Engineer: The target is antibiotic biosynthesis monooxygenase from Bacillales: MHIIHAHIHVKEEKRDAFLEEVKPLITGSQAEEGNITYRLYEDTEAPNQFVMLEEWVDQKAIDIHNETEHFKNFGKKAKDYFKQAPEVKVFAVTEQ

The starting nanobody, numbered sequentially, is: QVQLQESGGGLVQAGGSLRLSCATSTHLLYLQTVAWFRQAPGKEREFVAVLYVYFDITDYANSVKNRFTISRDNAKNTVYLQMNSLKPEDTAVYYCAARRVRTTFYDNPNYINWGQGTQVTVSS

In silico complex, binder last:
Amino acid sequence: MHIIHAHIHVKEEKRDAFLEEVKPLITGSQAEEGNITYRLYEDTEAPNQFVMLEEWVDQKAIDIHNETEHFKNFGKKAKDYFKQAPEVKVFAVTEQ
Amino acid sequence: QVQLQESGGGLVQAGGSLRLSCATSTHLLYLQTVAWFRQAPGKEREFVAVLYVYFDITDYANSVKNRFTISRDNAKNTVYLQMNSLKPEDTAVYYCAARRVRTTFYDNPNYINWGQGTQVTVSS
Repeated sequence: MHIIHAHIHVKEEKRDAFLEEVKPLITGSQAEEGNITYRLYEDTEAPNQFVMLEEWVDQKAIDIHNETEHFKNFGKKAKDYFKQAPEVKVFAVTEQ
Repeated sequence: QVQLQESGGGLVQAGGSLRLSCATSTHLLYLQTVAWFRQAPGKEREFVAVLYVYFDITDYANSVKNRFTISRDNAKNTVYLQMNSLKPEDTAVYYCAARRVRTTFYDNPNYINWGQGTQVTVSS
């Protein structure tokens, strides 16, 4: 299982557009066979600072996700919304 | 540590095309950015293009915009630089560079990993 935390900083003036445009990304990602979790959270003390919490069955599921239309469509607009590039943390879970 | 290996350089006539490859030792999801830089003889190393991996956000130096395209193939752990409409001014050693995502508490995500470079020569 792969866990991804993507920290997203949205421009104040782009907040409403971002929240509307991210809906198809979230809905489409949750519908993918290899997706376990795909949810957007906002910092209650820092407006427009979000984390996308993602859980995927394996790396192949993430590769399939990156080729979807809902991912590509959001990616085309993503630069316009962000103050800075997302800061990403990735964890591979290995059962021992 | 991420190991980077550039390939695809060579000699080409002006107006021609080349595709450079940057093979990485890790899956691309573990990279924050992958970028191309170049250095001509007697000049400083200069930025060419960058891929911000998470959402495929790209950016380019003005001198190569609309001629060069950065892209990726997750299955091959590879980032590409497609270079079209090549000019003699594009002659340089091209370097791939990458920064990692954070995977542990003790990672330094600002460390830049460099490849060894590949020569591109554009004749008039």

Analyst: Every structure and effect on binding described here comes from computation rather than experiment.

Engineer: The first mutant is L28F/R102V/F105D. Of these binder residues, only R102 in CDR3 steadily touches the target, lying against K89 and making backbone hydrogen bonds to V88 and V90. What happens?

Analyst: It outperforms the start in silico, and all three substitutions carry forward. V102 keeps the K89 contact and V90 bond. Binder L29 and T104 gain target I62 and F91 respectively, while binder F55 loses P86 and N74 loses D63. Arginine seems dispensable, but no single substitution can take the credit.

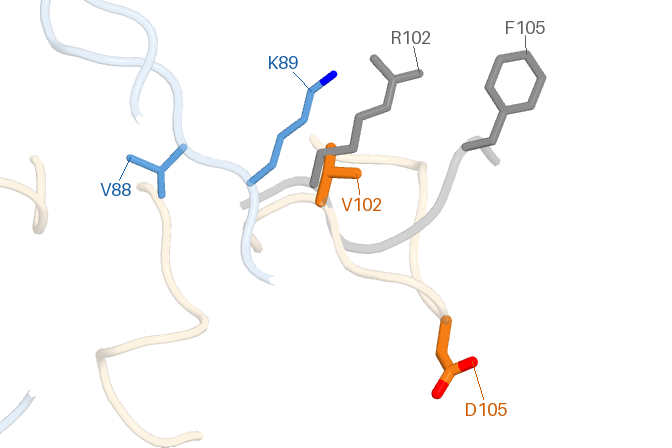
R102V/F105D near target V88 and K89, with old side chains gray, new ones orange and target residues blue. These views use one predicted model apiece and draw its polar contacts as dashes; the text goes by what most predictions agree on, which may be fewer bonds.

Engineer: And I57W/D59Q/V101Y? In CDR2, I57 touches target A78, K79 and F82, and D59 forms a salt bridge with K79. V101 in CDR3 meets target V88 and V90.

Analyst: It greatly underperforms the best design so far in silico. Both aromatics reach additional residues, but the salt bridge disappears and binder V102 loses its hold on target K89 and V90. Lost charge pairing and crowding may outweigh the extra contact.

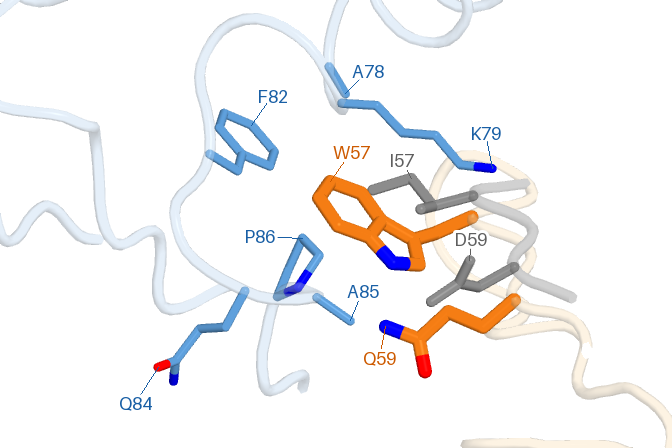
I57W/D59Q beside target A78, K79, F82, Q84 and A85.

Engineer: What about Y52L/F55Y/V102T? Besides V102, it changes two CDR2 residues: Y52 touches target A85, and F55 nestles among target L25, F71, F74, G75, A78 and F82.

Analyst: In silico, it underperforms by a wide margin. L52 keeps A85, but Y55 loses G75 and A78, and T102 loses target K89. Added hydroxyls may suit these nonpolar contacts poorly, though the effects cannot be separated.

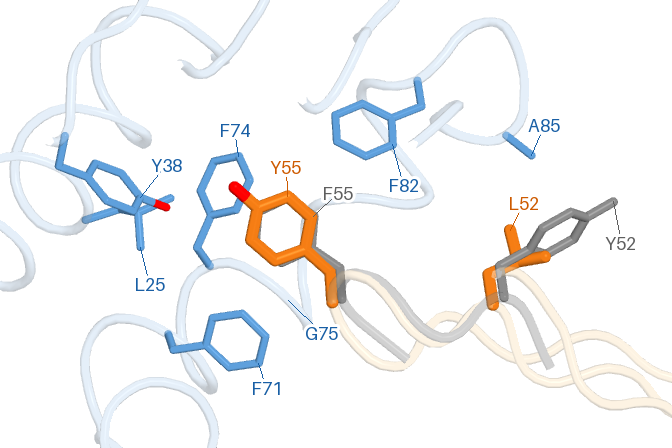
Y52L/F55Y with target L25, F71, F74, F82 and A85.

Engineer: Q32D/F55H/T103R also changes F55. Q32 in CDR1 hydrogen-bonds to the target backbone at P86 and V88 and touches E87, while T103 in CDR3 grazes target V90 and F91.

Analyst: This mutant underperforms heavily in silico. D32 only brushes P86, and R103 stays peripheral. H55 bonds to the backbone of target F71 but covers less of the hydrophobic pocket, and binder Y54 loses its bond to target E54. Lost hydrogen bonds and poorer filling probably both contribute.

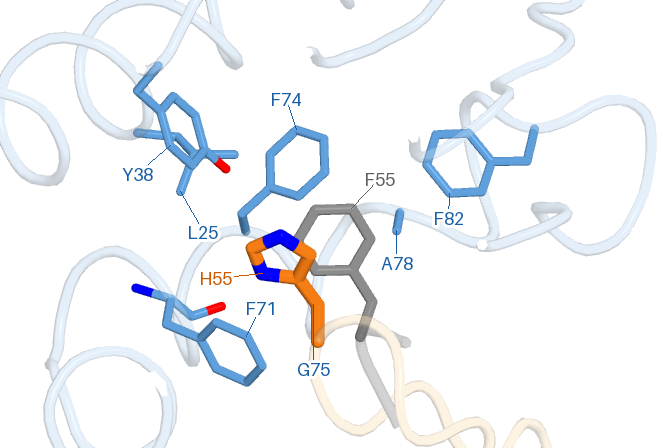
F55H among target L25, F71, F74 and F82.

Engineer: How does Y30F/Y54V/R99K fare? Y30 in CDR1 bonds to target H2 and touches V90. Y54 in CDR2 bonds to target E54 and contacts A6, P86 and V88. R99 in CDR3 pairs with target E87.

Analyst: It underperforms sharply in silico. Both hydrogen bonds and the salt bridge vanish, and V54 no longer reaches A6. The tyrosine hydroxyls may matter, although this mutant isolates neither.

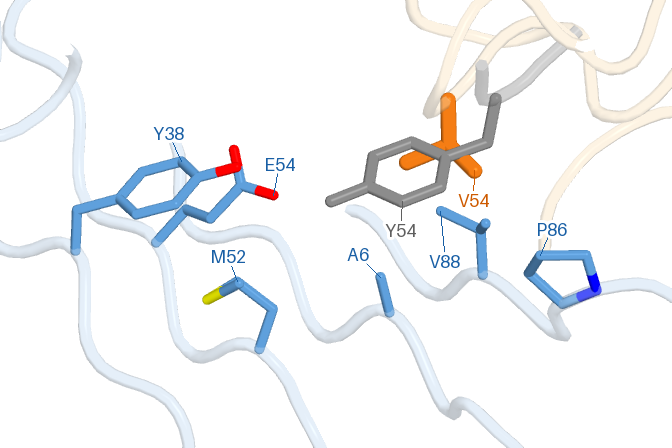
Y54V near target A6, E54, P86 and V88.

Engineer: What does D56S do? This CDR2 aspartate has no lasting contact with the target.

Analyst: It outperforms the best design so far in silico and is kept. Serine has no stable partner either, so contacts don't explain the gain. Removing a negative charge beside the hydrophobic F55 site might help.

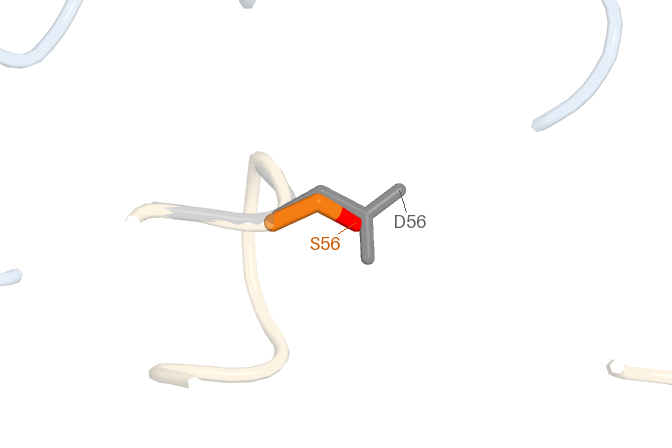
D56S, with no target residue close enough to draw.

Engineer: And Y52H, where the tyrosine rests against target A85?

Analyst: The two designs perform about equally in silico, so Y52 stays. Histidine keeps the A85 contact, suggesting that a smaller flat ring can serve here.

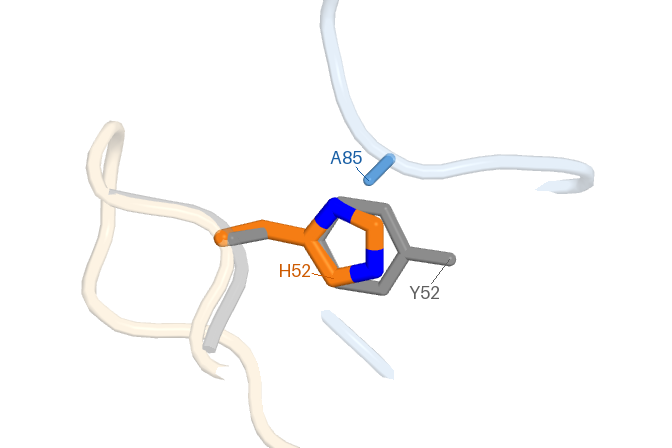
Y52H beside target A85.

Engineer: What about T103L? The threonine only skims target V90 and F91.

Analyst: That underperforms in silico. Leucine settles against nothing on the target, and the contacts offer little explanation. Threonine may better support the loop's shape.

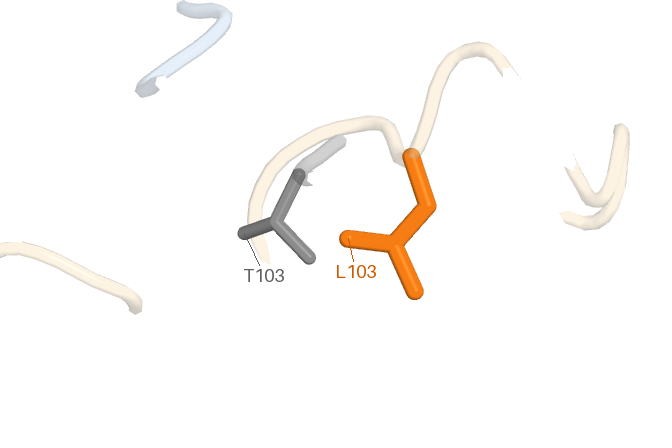
T103L, with the old binder laid onto the new pose and no target residue close enough to draw.

Engineer: Consider Q32K/F55L/V101T. Q32 now touches target V88 and bonds to its backbone, F55 fills its pocket and reaches target P86, and V101 meets target V88 and V90.

Analyst: It underperforms substantially in silico. K32 forms a salt bridge with target E87, but binder R99 loses its own. L55 misses target L25, A78 and P86, and T101 loses V88. The mutant seems merely to trade salt bridges while giving up nonpolar contact.

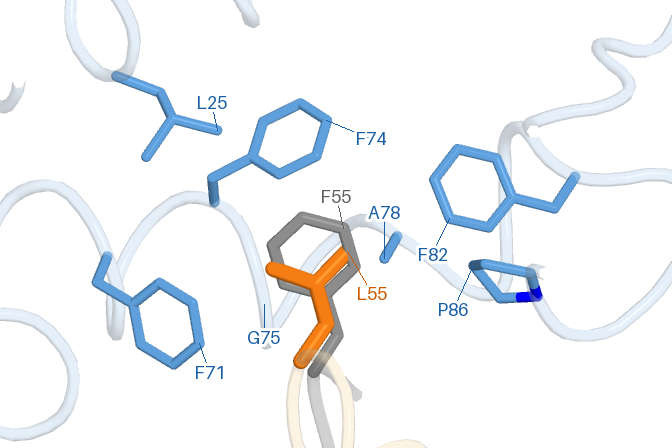
F55L among target L25, F71, F74, A78, F82 and P86.

Engineer: And Y54W/F55Y/T103M? That changes the tyrosine bonded to target E54, the pocket phenylalanine and the threonine near target V90 and F91.

Analyst: In silico, it greatly underperforms. W54 touches target I4 and V88 but loses A6, P86 and the E54 bond. Y55 gains target I8 but loses L25, G75 and A78, while M103 remains marginal. The enlarged rings probably fit poorly side by side.

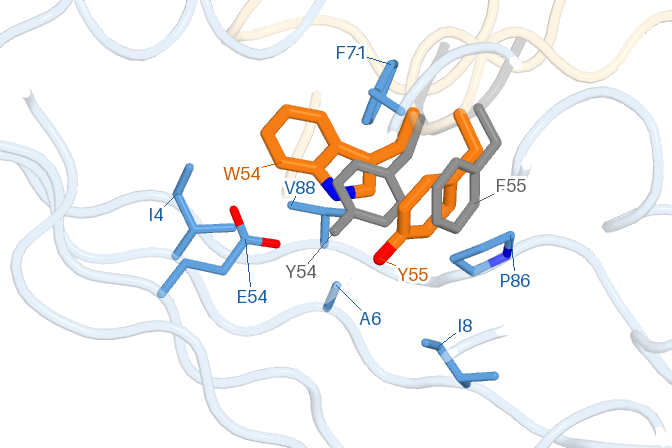
Y54W/F55Y with target I4, A6, I8, E54, F71 and V88.

Engineer: What does Y52L do alone, at the contact with target A85?

Analyst: It underperforms in silico. Leucine still touches A85, but binder Y54 loses target P86. Since histidine is tolerated, a flat ring here may help position neighboring residues.

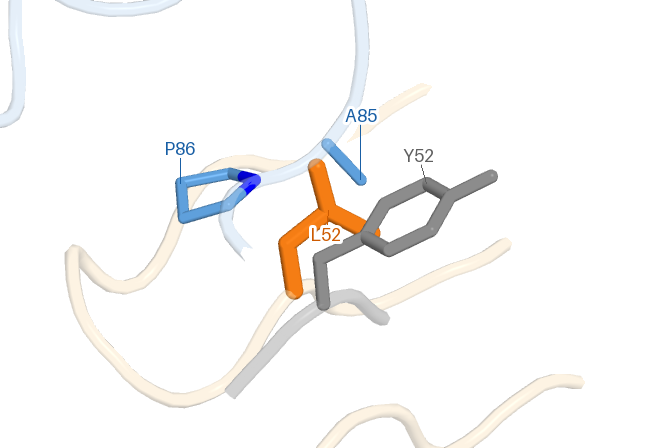
Y52L beside target A85 and P86.

Engineer: How about L29A/Y54R/F55L? L29 in CDR1 lies against target Q59, I62 and V90, Y54 bonds to target E54, and F55 occupies the pocket.

Analyst: It underperforms severely in silico. No reliable binding arrangement emerges, so new contacts cannot be assigned. Changing three well-seated side chains together may remove too much support.

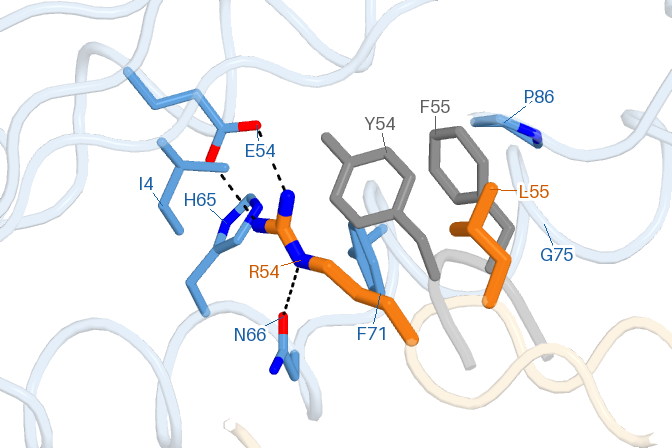
Y54R/F55L with target I4, E54, F71 and P86.

Engineer: And Y30D alone, replacing the tyrosine that bonds to target H2 and touches V90?

Analyst: That underperforms by a large margin in silico. Aspartate holds neither contact. It is probably too short to reach H2 and too polar to replace the ring against V90.

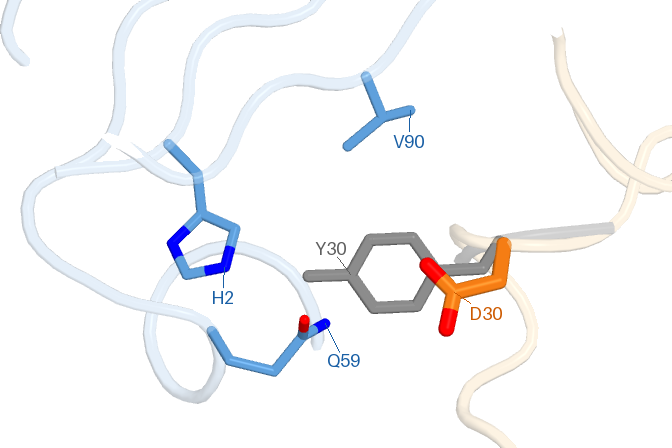
Y30D near target H2, Q59 and V90.

Engineer: What about L29M/Y30L/F55V? Both CDR1 residues touch target V90, and F55 sits in the pocket around target F71 and F74.

Analyst: This mutant heavily underperforms in silico, and its placement is too uncertain to read contacts from. Losing both aromatic rings is a plausible cause, but methionine could contribute too.

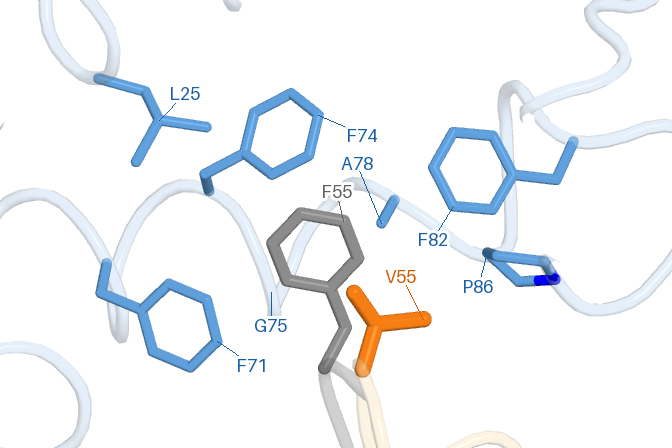
F55V with target L25, F71, F74 and F82.

Engineer: How does L29R fare, given the leucine's contacts with target Q59, I62 and V90?

Analyst: In silico, it underperforms sharply. Arginine gains a hydrogen bond to Q59 and a salt bridge with target D63, but leaves I62 and V90, while binder H27 loses Q59. The new polar links apparently cannot replace the hydrophobic fit.

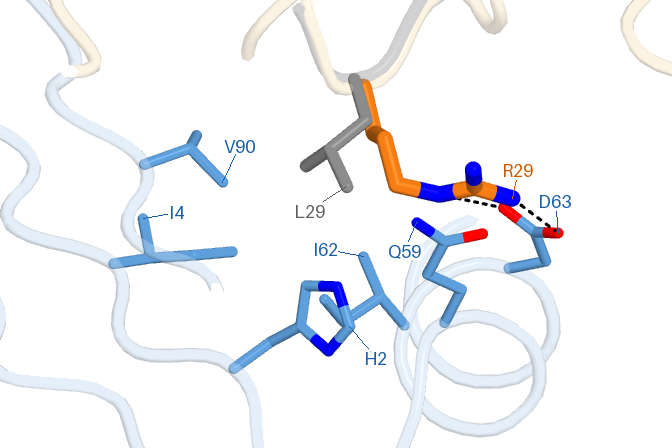
L29R among target Q59, I62, D63 and V90.

Engineer: And T104D? This CDR3 threonine now only brushes target V90 and F91.

Analyst: It roughly matches the best design so far in silico, so T104 stays. Aspartate makes no persistent contact, which suggests a tolerant position at the interface edge.

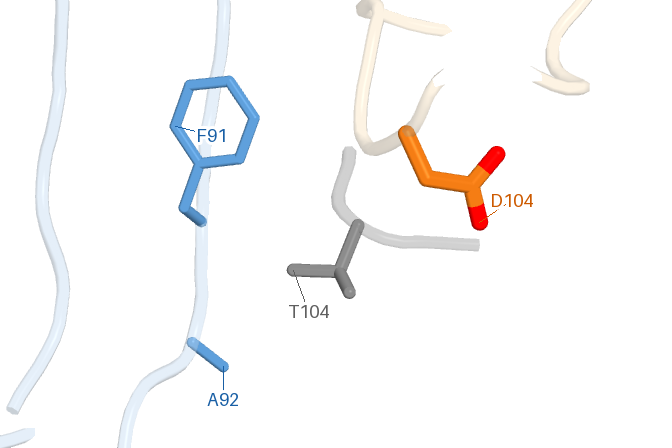
T104D near target F91 and A92.

Engineer: Which design is best overall?

Analyst: The one carrying L28F/D56S/R102V/F105D, which far outperforms the start in silico and has a confidently predicted interface: QVQLQESGGGLVQAGGSLRLSCATSTHFLYLQTVAWFRQAPGKEREFVAVLYVYFSITDYANSVKNRFTISRDNAKNTVYLQMNSLKPEDTAVYYCAARRVVTTDYDNPNYINWGQGTQVTVSS

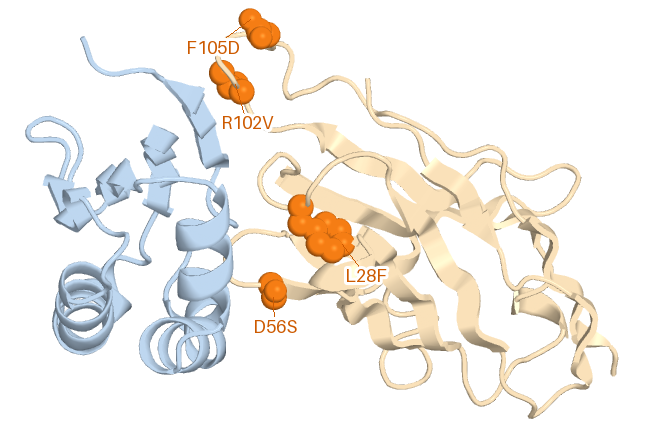
The whole final complex, with the target pale blue, the binder pale orange and side chains that differ from the start as orange spheres.

Engineer: What does this target want from a binder?

Analyst: The predictions favor closely fitted hydrophobic side chains backed by specific polar bonds. Single substitutions support leucine at binder position 29, against target I62 and V90, and tyrosine at 30, reaching target H2. They also favor a flat ring at 52 and serine over aspartate at 56.

Combined mutants point, less directly, to phenylalanine at 55 for the largely helical pocket and tyrosine at 54 for target E54. Along the target's E87 to V90 strand, they favor glutamine at 32 for backbone bonding, arginine at 99 for a salt bridge, and compact valines at 101 and 102. Aspartate at 59 complements target K79.

The predictions disfavor the charged replacements tried at 29 and 30, and combinations that resize the rings at 54 and 55. An extra salt bridge or bulkier side chain is not expected to help when it displaces contacts that already fit.